Nanobody mutations against an Oxalobacteraceae DUF4440 protein

The target, a DUF4440 domain-containing protein from Oxalobacteraceae: MRKSIKSFVTAIYLVTFAAMSPVMATDQNTDWEAQVRKADDAYWHDFNFSHSTALKAYLTSDVEFYHDLGGSIIGYEALAKVNAGMDDAKNRGRRMVVPETLRILPMRKGKDIYGALVMGEHDFFSTESGKVVKRTLRASFTHLMLLQDGAWKIARIYSYEHKPVTDTDK

The starting nanobody (VHH), numbered sequentially along its chain: QVQLVESGGGLVRPGGSLRLSCAASGSNFEGMAMGWYRQAPGKQRELVARITVDGNTNYADSVKGRFTISRDNAKNAVYLQMNSLKPEDTAVYYCNAFFVFVAGLPYWGQGTQVTVSS

The predicted pose of the binder on its target:
């Protein structure tokens, strides 16, 4: 009877110990790369799902957007006008990063990190009534992110190598 | 979805002029790169002119100096001013657009006929 009680107590103790690891590590250990990743992920989430005014929090006032086929948009106010067009559900698309292509590289002044490059590929999807209809394009992207007043913000957006996808490219 | 509606086509004599218009329905016109393509009978569709979101233009060599593309963001419209028209300009002219943020495949209008003959 003592062996069964010890095994039961040991099982309870191990379950309790395992439950603490994810929360404590997340709460107590923040680095620049994790912060950049979180800010970039939040930007794309709000790009896909939120009213365009939510995007202001992620952008520098002097943000610039460059497209390899479509030209450039210079300054926050000009970019905000284009972002506002996505508030019409008929114009709303979906962008998804291709996770295995994502790279995050530091930008340094001496020992200090002042910025980061976030690079990778993304897929674009058309939508109807908020639902994905079709994957349409694959493209490369690069964000220059800057640390401003304790927040990571996007200063430069590059979208390039736009390639249509076929119905068999999933 | 974006709808593109062309107008201003017709019959014109050689040396004449036409102005094509393309009205875009929906929002986000400021984020659209726009263009004009044409297709003559038995030929492939070819680029005539395009204009970027920031107003940079590009022309086919065959129309350079004769045709001018422009945009009016307040009216959600793109125009093609065609001067010194030649019989070889005879074609169906198509408006074309794509969004720079939410890159879907290009949108196409239904086309407008331009005929240049005596």

The site combined helical target residues (F47 and the stretch from L79 to M86), strand residues such as F65, H67 and S72, and the loop L69–G70–G71. At the start, the binder's CDR1 lay by target G85, CDR2 ran along G70–S72, and CDR3 reached in among the aromatic and aliphatic side chains. All structures and changes in binding described here were computed, and none was measured. Each design added one mutation to the current lead, initially the starting nanobody.

Design 1. Predicted binding after D54→S was far worse than that of the current lead. In CDR2, the aspartate had rested against target G71 and S72, hydrogen bonding to S72 at both backbone and side chain. The serine variant could not be placed reliably on the target, so its contacts were unknown. Serine may have been too short to maintain those bonds.

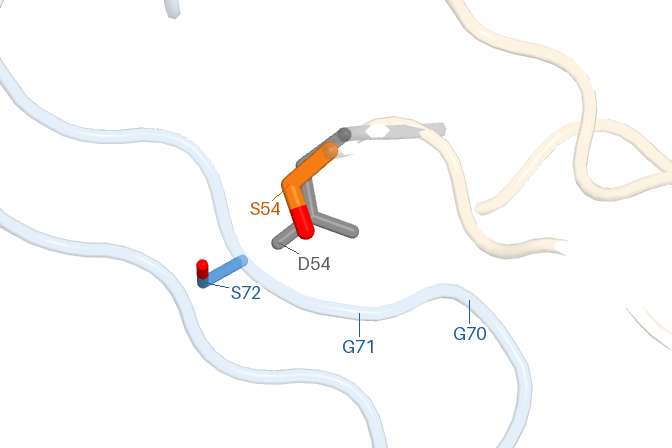
D54→S near target G70, G71 and S72, with the old side chain gray, the new one orange and target residues blue. Here and below, any dashes link polar atoms that lie close in one sampled model; the description keeps to bonds found in a majority of the models.

Design 2. Carrying F101→L, the binder was predicted to bind far better than the current lead. The CDR3 phenylalanine had sat among target F47, F65, L79, V82, N83 and M86. Leucine kept the hydrophobic partners and exchanged N83 for I73, while binder Q1 picked up target N91. A smaller, more flexible side chain probably fitted this pocket more comfortably than a rigid ring. This design became the current lead.

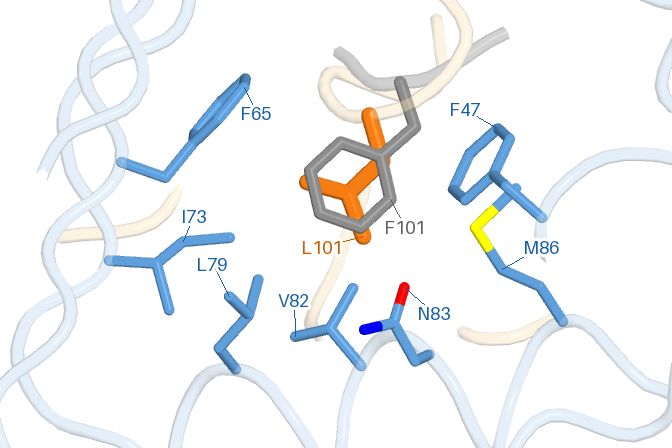
F101→L among target F47, F65, I73, L79, V82, N83 and M86.

Design 3. L105→S was flagged by the prediction as probably indistinguishable from the current lead. The CDR3 leucine had leaned on target T136, which serine only grazed, and binder V102 lost touch with target M86. The leucine's contact apparently contributed little. The mutation was not kept.

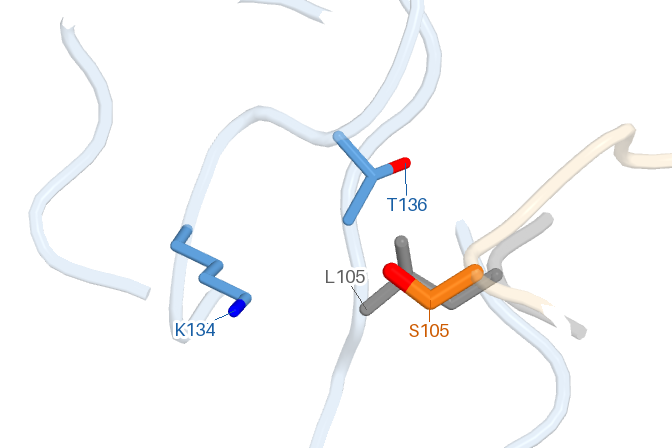
L105→S beside target K134 and T136.

Design 4. In the V100→T variant, the modelled bond with the target was weaker than in the current lead. This CDR3 valine had nestled against target F65, H67 and G70. Threonine kept the latter two but lost F65, and binder Q1 left target N91. Threonine is shaped much like valine but swaps a methyl for a hydroxyl, which suggested that the spot beside F65 needed a nonpolar surface. Valine stayed.

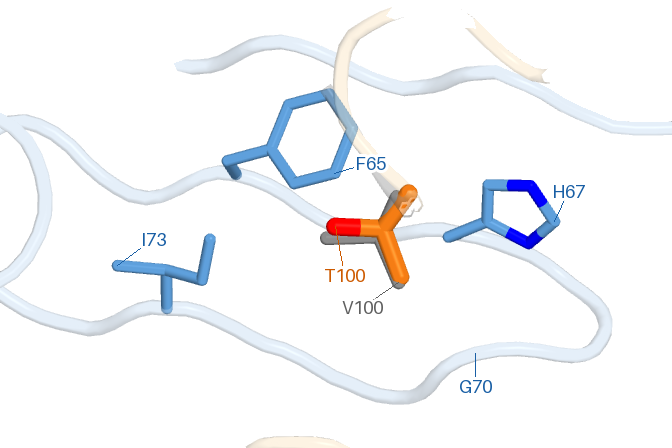
V100→T with target F65, H67, G70 and I73.

Design 5. Introducing V100→R was predicted to lower binding sharply. No dependable binding arrangement emerged to compare with valine's fit against target F65, H67 and G70. A long, charged side chain was presumably hard to accommodate in a tight, largely nonpolar space, and the current lead stood.

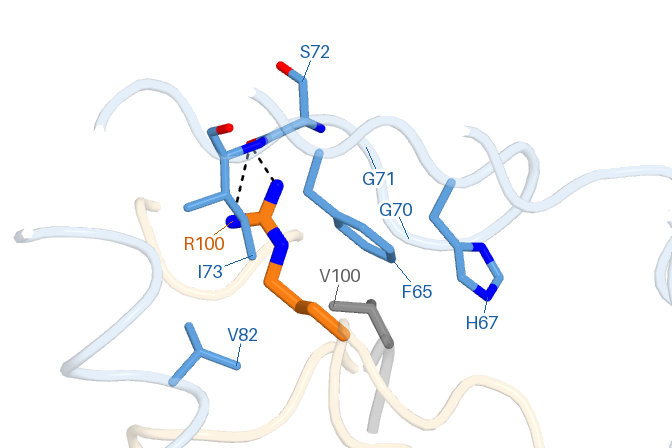
V100→R near target F65, H67, G70–I73 and V82.

Design 6. The N28→D variant, set against the current lead, was an equivalent binder in the prediction. In CDR1, asparagine and aspartate both touched target G85 and M86. The similar shape preserved the contacts, and the added negative charge brought no evident benefit or penalty. Asparagine was retained.

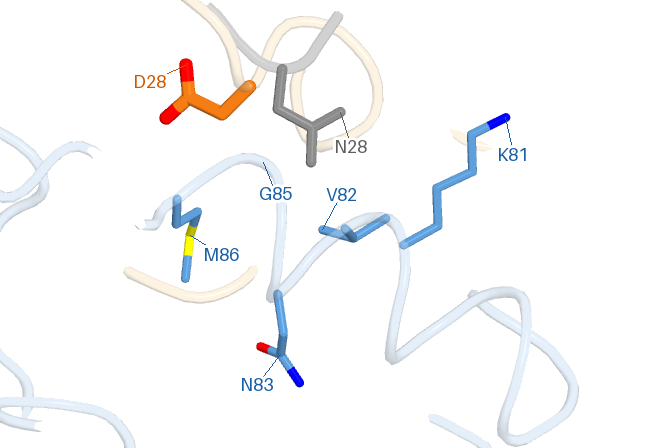
N28→D alongside target K81, V82, N83, G85 and M86.

Design 7. Computed binding after N28→S was on par with that of the current lead. Serine gave up asparagine's contacts with target G85 and M86 and found no lasting partner. Binder F99 gained target A89, while binder Q1 lost N91 and binder F98 lost L69 and G70. The asparagine thus seemed to add little, although these other shifts blurred the comparison. The current lead was unchanged.

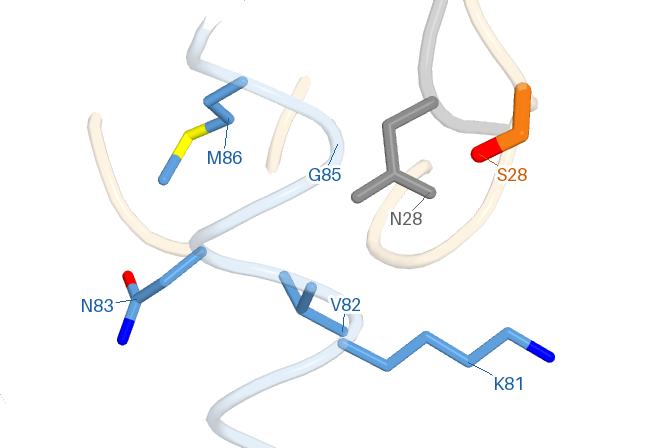
N28→S alongside target K81, V82, N83, G85 and M86.

Design 8. Carrying D54→N, the binder was expected to bind like the current lead. Asparagine lost aspartate's close packing with target G71 and S72 but kept the hydrogen bonds to the backbone and side chain of S72. Together with design 1, made on an earlier background, this suggested that reach and hydrogen bonding mattered more here than charge. Aspartate remained.

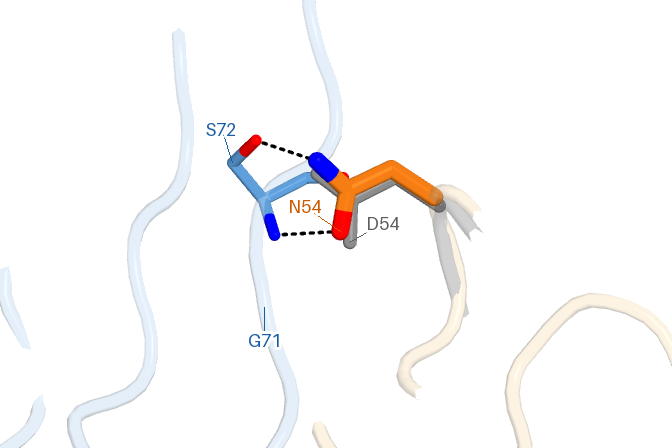
D54→N next to target G71 and S72.

Design 9. L101→T was flagged as probably looser than the current lead in the model. Of leucine's target partners, threonine held only F65 and V82, losing F47, I73, L79 and M86 while forming a hydrogen bond to N83. Binder F99 gained target N91 as Q1 lost it, and binder V102 lost target F47. The hydrogen bond apparently could not repay the lost hydrophobic burial, so shrinking this side chain helped only up to a point. Leucine stayed.

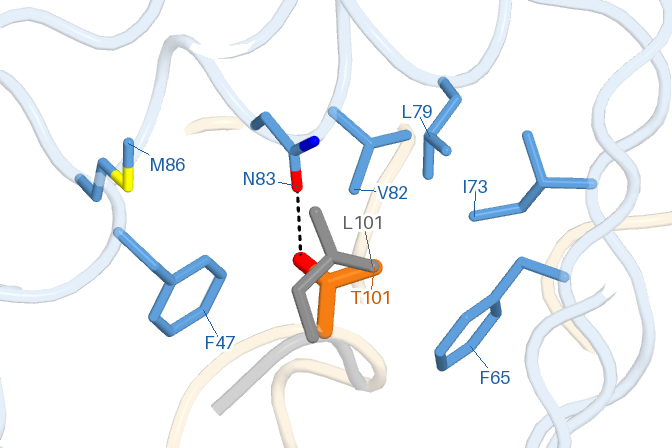
L101→T among target F47, F65, I73, L79, V82, N83 and M86.

Design 10. In the A103→P variant, the predicted bond with the target was stronger than in the current lead. The CDR3 alanine had touched target F124, and proline reached L137 as well, though binder Q1 lost target N91 and binder V102 lost M86. The ring offered more nonpolar surface and may also have stiffened the loop in a suitable shape. This became the current lead, with L101 and P103.

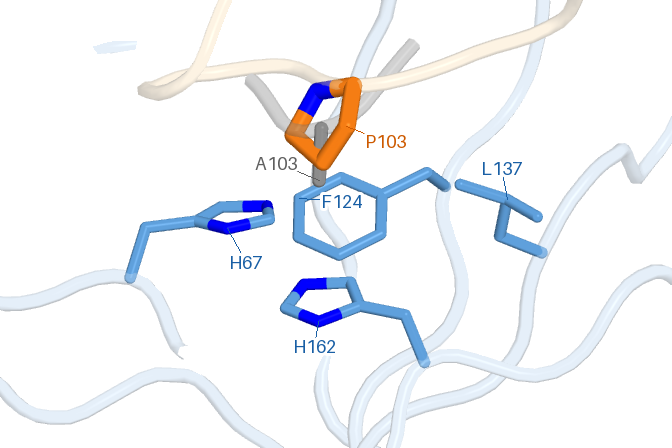
A103→P with target H67, F124, L137 and H162.

Design 11. Introducing G104→S left predicted binding essentially intact. The CDR3 glycine had only brushed target T136 and L137. Serine lay against target F124 and F125, hydrogen bonded to the F125 backbone, and used its own backbone to bond with T136. These extra contacts did not account for the unchanged outcome, though new hydrogen bonds often just replace bonds to water. Glycine was kept.

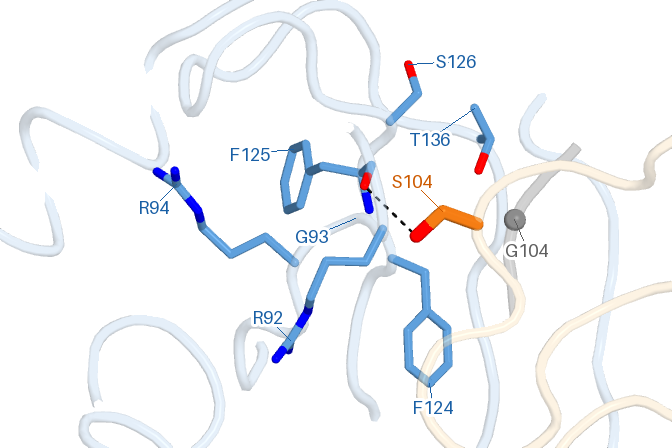
G104→S near target R92–R94, F124–S126 and T136.

Design 12. The V100→F variant, set against the current lead, was a far weaker binder in the prediction. Phenylalanine kept valine's target partners F65, H67 and G70 and spread onto G71, S72 and I73. Binder V102 regained target M86, but binder V53 lost G71 and S72. The ring probably crowded CDR2 away from that stretch, so being hydrophobic was not enough without being small. The mutation was dropped.

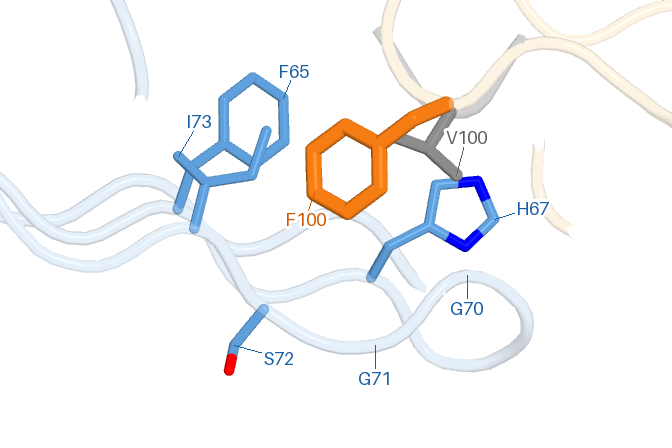
V100→F with target F65, H67 and G70–I73.

Design 13. Predicted binding after L105→S, now on the P103 background, was on par with that of the current lead. In place of leucine's contact with target T136, serine touched S126 and hydrogen bonded to the N91 backbone. Binder V53 gained target I73, and binder F99 gained M86 and A89. Meanwhile, binder N28, D54 and F98 lost their packing with target G85, S72 and L69, respectively. Gains and losses may have balanced, and leucine again stayed.

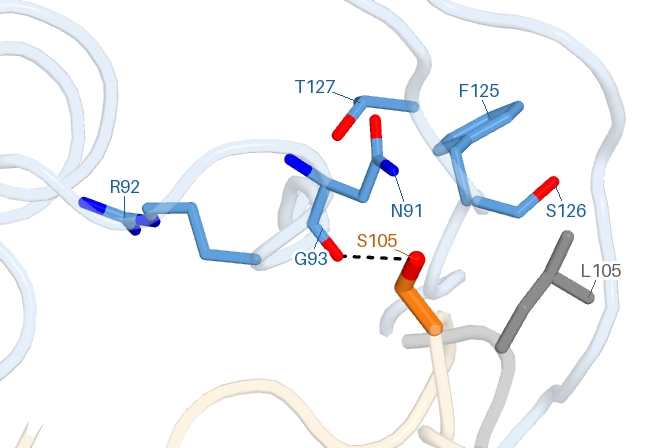
L105→S near target N91–G93 and F125–T127, with the old binder laid onto the new pose.

Design 14. Carrying T52→I, the binder was computed to bind far worse than the current lead. The CDR2 threonine had fitted against target G70 and G71. Isoleucine kept these and added S72, but binder D54 lost its packing against G71 and S72. Glycines let a partner approach the backbone closely, and the bulkier isoleucine plausibly disturbed that fit, although losing the threonine hydroxyl could also have mattered. Threonine was retained.

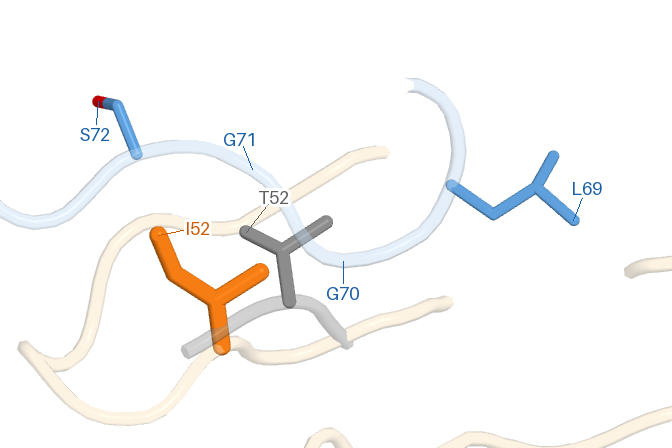
T52→I against target L69, G70, G71 and S72.

Design 15. N28→M was flagged by the prediction as probably tighter than the current lead. Methionine traded asparagine's contacts with target G85 and M86 for A89. Binder S27 settled against target G85 and binder F99 against V82 and M86, while binder L101 lost M86. Where short polar replacements had made no difference, a longer nonpolar chain may have helped by reaching A89 and letting nearby residues repack. This design became the current lead.

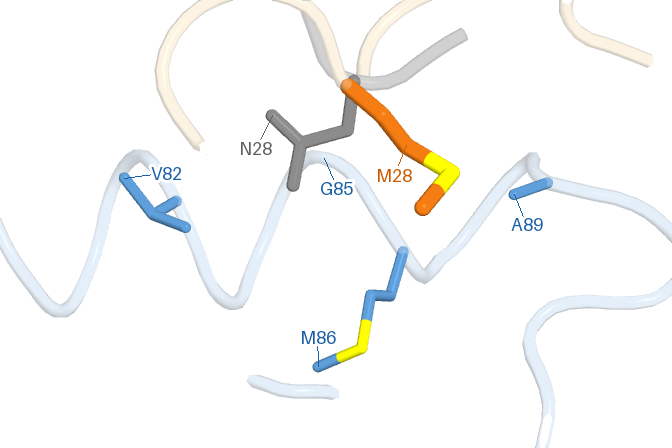
N28→M with target V82, G85, M86 and A89.

The best design overall carried F101→L, A103→P and N28→M. It was predicted to bind far better than the starting nanobody, with a confidently modelled interface.

Its sequence: QVQLVESGGGLVRPGGSLRLSCAASGSMFEGMAMGWYRQAPGKQRELVARITVDGNTNYADSVKGRFTISRDNAKNAVYLQMNSLKPEDTAVYYCNAFFVLVPGLPYWGQGTQVTVSS

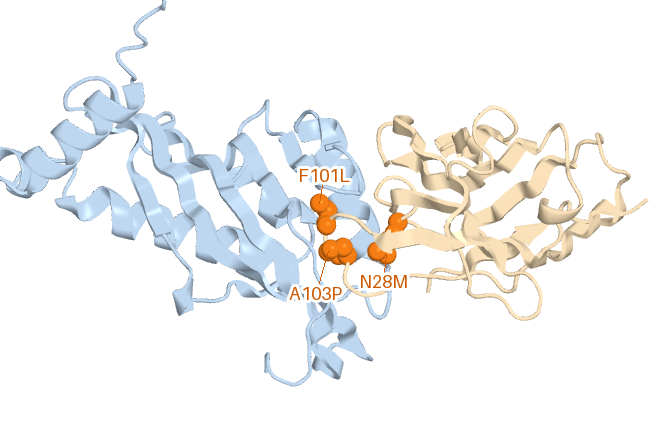
The whole final complex, with the target pale blue, the binder pale orange and the side chains that differ from the start as orange spheres.

Against this target, the predictions favored a hydrophobic CDR3 with closely matched side-chain sizes. Binder position 100 did best with small, nonpolar valine against target F65, H67 and G70. Position 101 preferred medium-sized leucine in the pocket of F47, F65, L79 and V82, and position 103 preferred proline against F124 and L137. Binder F98, F99 and V102 extended this hydrophobic surface but were never varied.

In CDR2, the predictions favored a close fit along target G70–S72: compact threonine at 52, a backbone hydrogen bond from V53 to G70, and aspartate or asparagine at 54 to bond with S72. In CDR1, methionine was favored at 28, near target A89, while the untested binder E30 formed a salt bridge with target K81. Positions 104 and 105 tolerated serine without gain.

The changes to avoid, by these predictions, were polarity, charge or bulk at 100, an aromatic ring or a small polar residue at 101, added bulk at 52, and a shortened side chain at 54. Extra contacts were no guarantee of better predicted binding, especially when they came at the expense of CDR2's fit against the target.